A nanobody against the endoribonuclease YoeB

The surface this nanobody covers on YoeB, an endoribonuclease from an unclassified Synechococcus, has two parts. One is a strand whose backbone pairs with the binder's CDR3 loop. The other is a helical face, mixing hydrophobic and charged side chains, that meets all three CDRs and some of the framework.

Target sequence: MWRLLFTKDAEKDMANLFSVAPSTRKKVLELLQTIQEDPRRPPYKALKGDLKGALSRRVNHKHRLVYEILPEEKLVKMIPALTHYGD

Starting nanobody: QVQLQESGGGLVQPGGSLRLSCAASGFTLGDYIMSWVRQAPGEGREWVSIIDADGGPIYYADSVKGRFTIARDNVKNTLYLLMDSLKSDDTAVYYCARFELVPVSPDWSYADFVWGQGTQVTVSS

Residues are numbered sequentially along each chain, not by an antibody scheme. Every structure and binding outcome here is a computed prediction, and none comes from an experiment. Each variant is made from, and compared with, the best design so far, called the incumbent.

1. What does F99Y, which adds a hydroxyl in CDR3, do? The variant ranks lower, so F99 stays. The phenylalanine rests against the target's M14, L29 and L32, whereas the tyrosine variant cannot be placed reliably. A polar group is probably costly to bury in this hydrophobic patch.

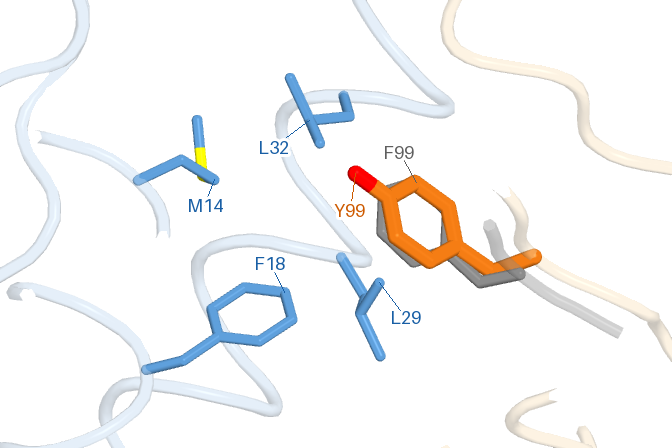
F99Y near target residues M14, F18, L29 and L32, with the old side chain gray, the new one orange and the target's residues blue. In every panel, a dashed line is a polar contact in that particular model; the text follows the consensus of the predictions, so the two can differ.

2. How does W108F, a smaller aromatic in CDR3, fare? It is a far better predicted binder and becomes the incumbent. Both rings lie against the target's L5 and T7, but the binder's Y110 now also reaches target L75. The smaller ring may let the loop settle more comfortably, though the contacts hardly explain so large a gain.

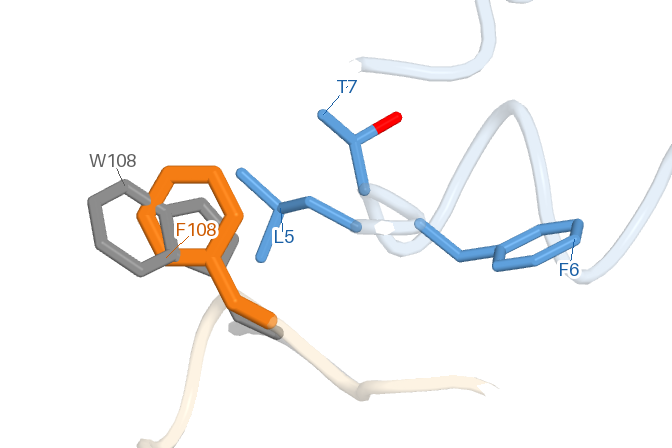
W108F beside target residues L5, F6 and T7.

3. What happens next door with S109M? The mutation is predicted to diminish binding and is dropped. Methionine keeps the backbone hydrogen bond to target F6, but replaces serine's hydrogen bond to target E11 with simple packing. That carboxylate seems to prefer a polar partner.

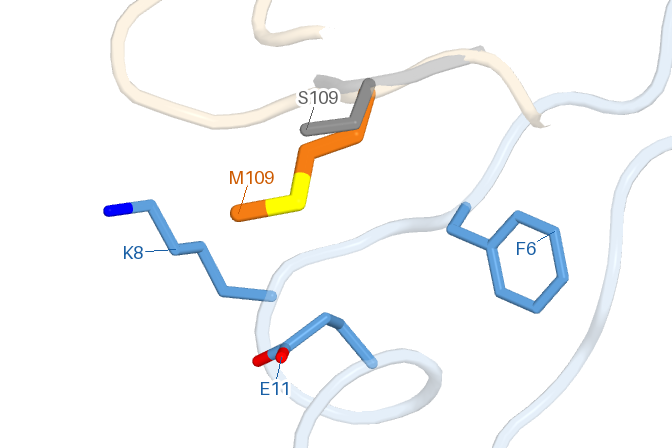
S109M with target residues F6, K8 and E11.

4. Where does pairing S35I in CDR1 with A111R in CDR3 lead? The variant ranks far lower, and neither mutation is kept. In the incumbent, S35 only grazes target L29, while A111 sits against target L4 and shares a backbone hydrogen bond with it. The variant has no dependable pose. Either larger side chain could crowd the interface, and their effects cannot be separated.

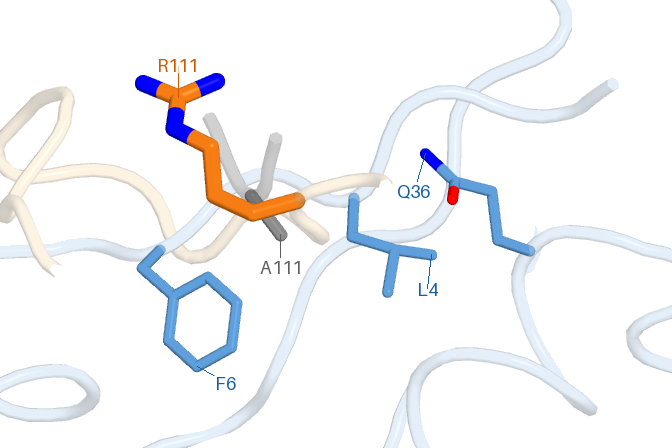
A111R, laid onto the earlier design's pose, with target residues L4, F6 and Q36.

5. What about A111V alone? This is a poorer predicted binder, so alanine remains. Valine preserves the backbone bond and packing with target L4 and also touches target F6, while the binder's F99 gains target F18. Added contacts evidently need not help; perhaps the branched side chain strains the strand pairing.

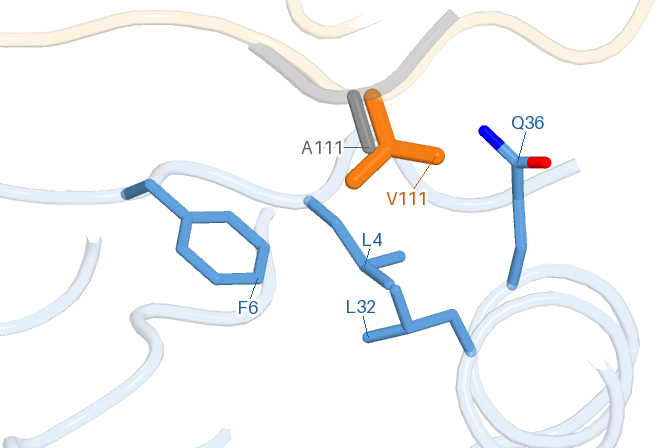
A111V among target residues L4, F6, L32 and Q36.

6. How do two tryptophans, A53W in CDR2 and Y110W in CDR3, affect the design? Together they are predicted to diminish binding sharply, and the incumbent stands. The binder's A53 has no lasting contact, while its Y110 lies across the target's R3, L5 and L75. No trustworthy complex emerges for the variant. Disturbing the tyrosine's fit is a plausible cause, but A53W may contribute.

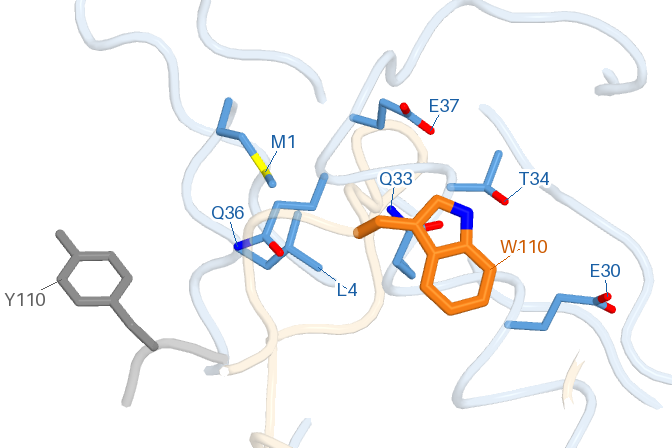
Y110W, laid onto the earlier design's pose, with target residues including L4, Q33 and Q36.

7. What comes of combining D107L and S109H in CDR3? The pair ranks far lower and is discarded. The original residues form backbone hydrogen bonds with the target's K8 and F6, respectively, and the serine also bonds to target E11. The variant's placement is uncertain. New side chains can upset backbone pairing by reshaping a loop, which either mutation might do here.

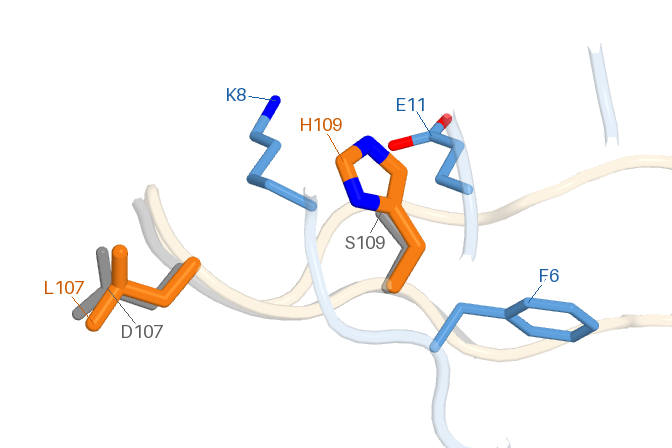
D107L and S109H with target residues F6, K8 and E11.

8. How does the binder respond to Y59W in CDR2 plus F113I in CDR3? It becomes a much poorer predicted binder, so both are left behind. In the incumbent, Y59 touches the target's S23 and K26, and F113 meets the target's L32 and Q33. With no reliable pose for the variant, it is unclear which of these helix contacts suffers.

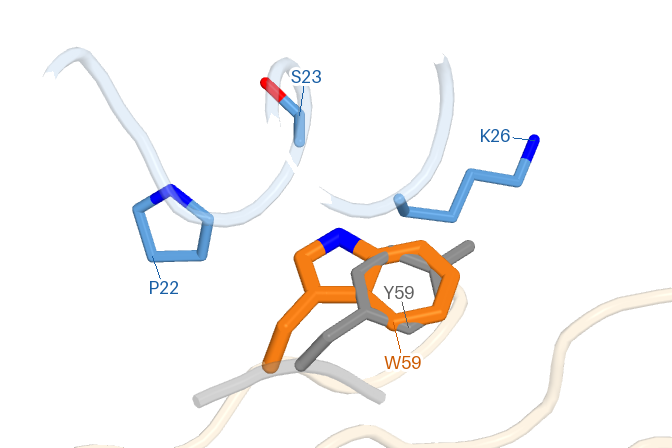
Y59W near target residues P22, S23 and K26.

9. Does L101I, which moves a side-chain branch in CDR3, matter? It ranks lower, and leucine is retained. Isoleucine touches the same target residues, F6, E11 and M14, but the binder's F99 loses its contact with target M14. Branching nearer the backbone may disturb how these neighbors share the hydrophobic patch.

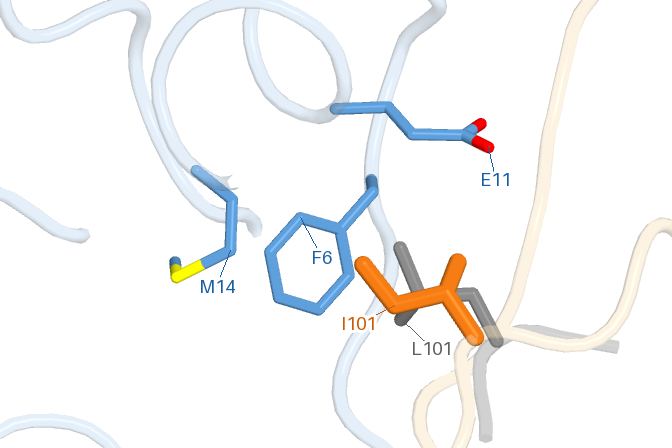
L101I with target residues F6, E11 and M14.

10. What follows when I33E puts a charge in CDR1? The mutation is predicted to boost binding and is carried forward. Isoleucine leans on target F18, whereas glutamate forms a salt bridge with target R25. The binder's F99 picks up the contact with F18, its Y59 reaches target P22, and its W47 gains a backbone hydrogen bond to target E30. The likely benefit is a new charge pair that leaves the hydrophobic surface covered.

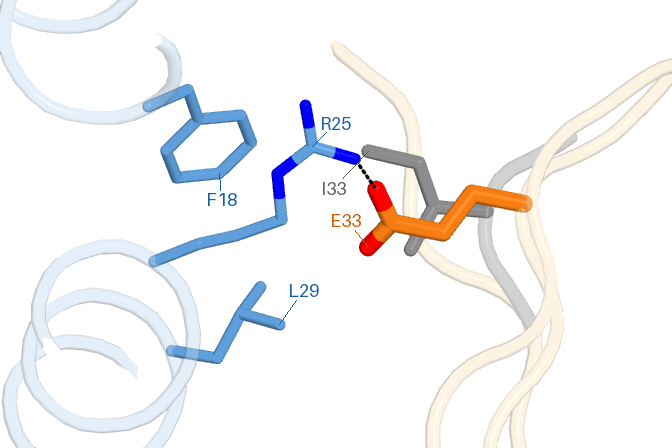
I33E with target residues F18, R25 and L29.

11. How does D112E, a longer acid in CDR3, compare? It ranks about level, and the incumbent keeps D112. Neither side chain holds a steady contact with the target, so the extra reach presumably has nothing to act on.

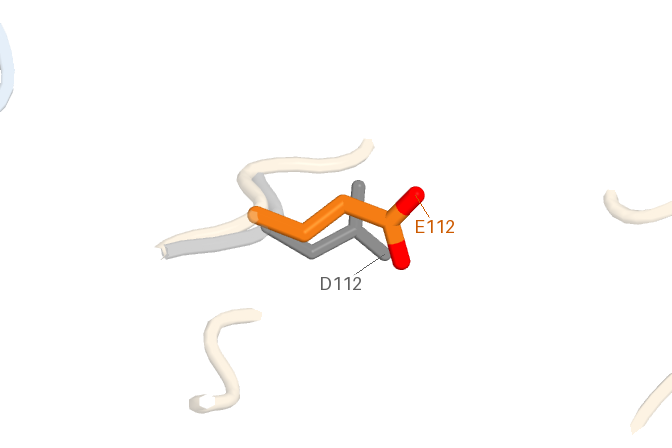
D112E, with no target residue close enough to be drawn.

12. What is the effect of F108V, which removes a CDR3 ring? Predicted binding is essentially unchanged, and F108 stays. Valine still touches target L5 but no longer reaches target T7. Taken with W108F, this suggests that covering L5 is enough and that tryptophan is too bulky here.

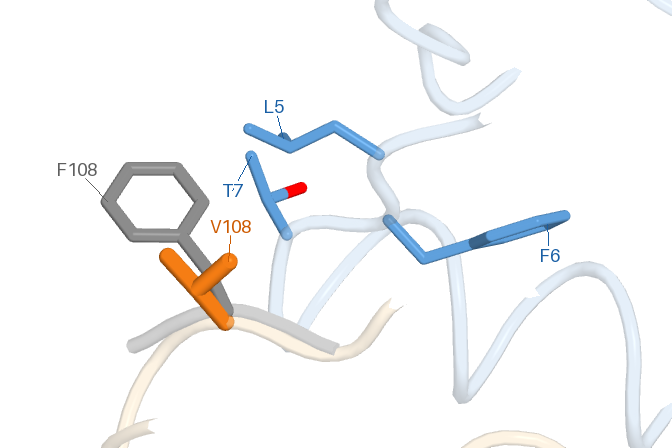
F108V beside target residues L5, F6 and T7.

13. And F99T, elsewhere in CDR3? This variant ranks far lower and is set aside. The incumbent's phenylalanine spans the target's M14, F18, L29 and L32, while the threonine variant finds no convincing pose. A short, polar side chain probably cannot fill that hydrophobic space.

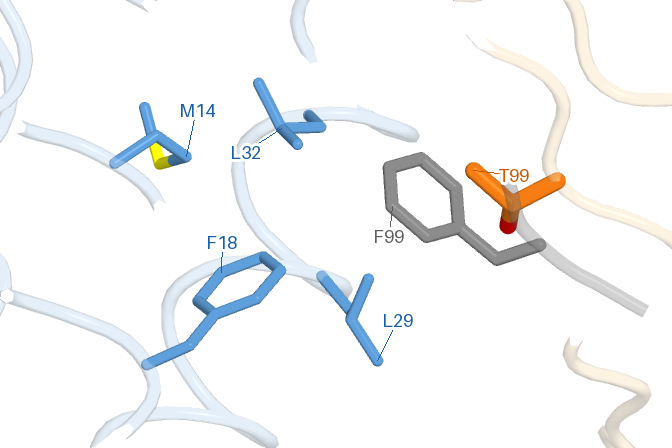
F99T with target residues M14, F18, L29 and L32.

14. What do Y59E in CDR2 and F99P in CDR3 do together? They make a far poorer predicted binder, and the incumbent holds. Gone are the tyrosine against the target's P22, S23 and K26 and the phenylalanine in the hydrophobic patch, and the complex cannot be modelled with confidence. The other mutations of F99 cast suspicion on proline, but this pair does not isolate it.

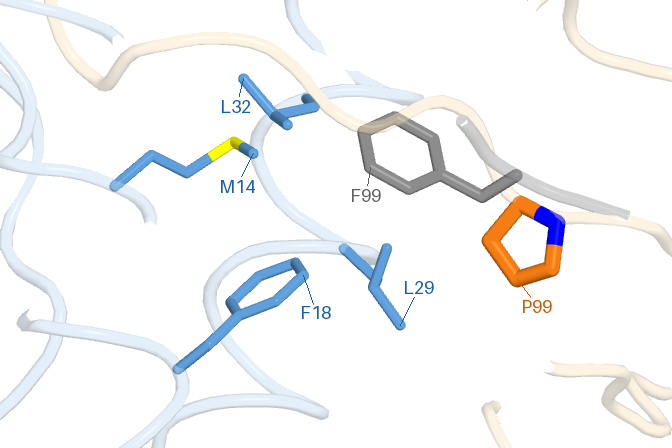
F99P, laid onto the earlier design's pose, with target residues M14, F18, L29 and L32.

15. How do D54S and Y59M, both in CDR2, fare? The variant ranks higher and becomes the incumbent. Binder position 54 makes no steady contact before or after. Methionine keeps the target's P22 and K26 but lets go of S23. Target K26 trades packing with the binder's W47 and I50 for packing with its A61 and a salt bridge with its E46, while binder Y110 loses target L4. The new charge pair may explain the gain, though neither mutation can be credited alone.

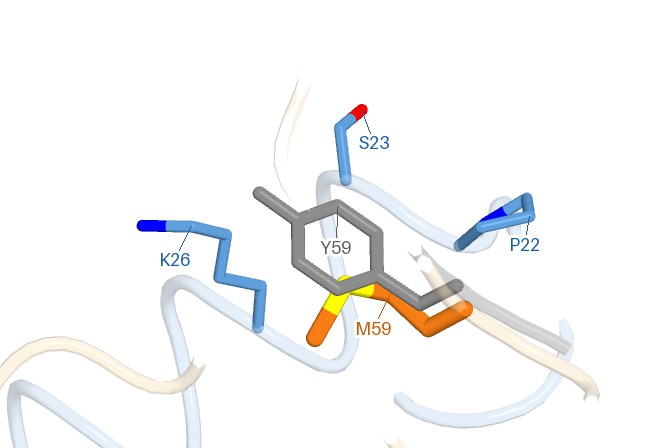
Y59M near target residues P22, S23 and K26.

16. What does S109R, a positive charge in CDR3, bring? It ranks about the same, so serine stays. Arginine keeps the backbone bond to target F6 and both packs against target E11 and forms a salt bridge with it. Unlike methionine, it gives E11 a polar partner, which may make up for losing serine's hydrogen bond.

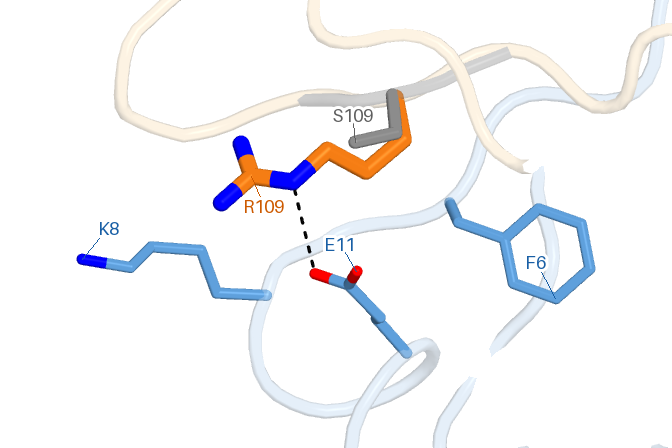
S109R with target residues F6, K8 and E11.

The best design overall is variant 15, carrying I33E, D54S, Y59M and W108F. It ranks far higher than the start, and its interface is predicted with confidence.

Final nanobody: QVQLQESGGGLVQPGGSLRLSCAASGFTLGDYEMSWVRQAPGEGREWVSIIDASGGPIMYADSVKGRFTIARDNVKNTLYLLMDSLKSDDTAVYYCARFELVPVSPDFSYADFVWGQGTQVTVSS

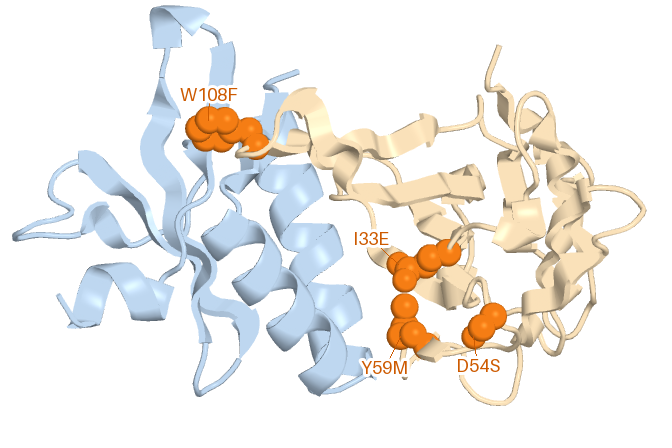
The whole final complex, with the target pale blue, the binder pale orange and the side chains that differ from the start as orange spheres.

Along the target's strand, the predictions favor a CDR3 whose positions 107, 109 and 111 form backbone hydrogen bonds with the target's K8, F6 and L4. Within that loop, they favor phenylalanine or valine over tryptophan at 108, serine or arginine at 109 to partner target E11, and alanine over valine at 111. The binder's Y110 covers the strand's side chains, although it is never varied alone.

On the helical face, the predictions favor the binder's F99 and L101 as a hydrophobic core, with its W47 and F113 packed alongside. Around that core, the favored design sets acids against the target's bases, binder E33 with target R25 and binder E46 with target K26, and has methionine at 59 together with serine at 54. The changes to avoid are a polar or small residue at binder position 99, branching near the backbone at 101 or 111, and a nonpolar side chain at 109.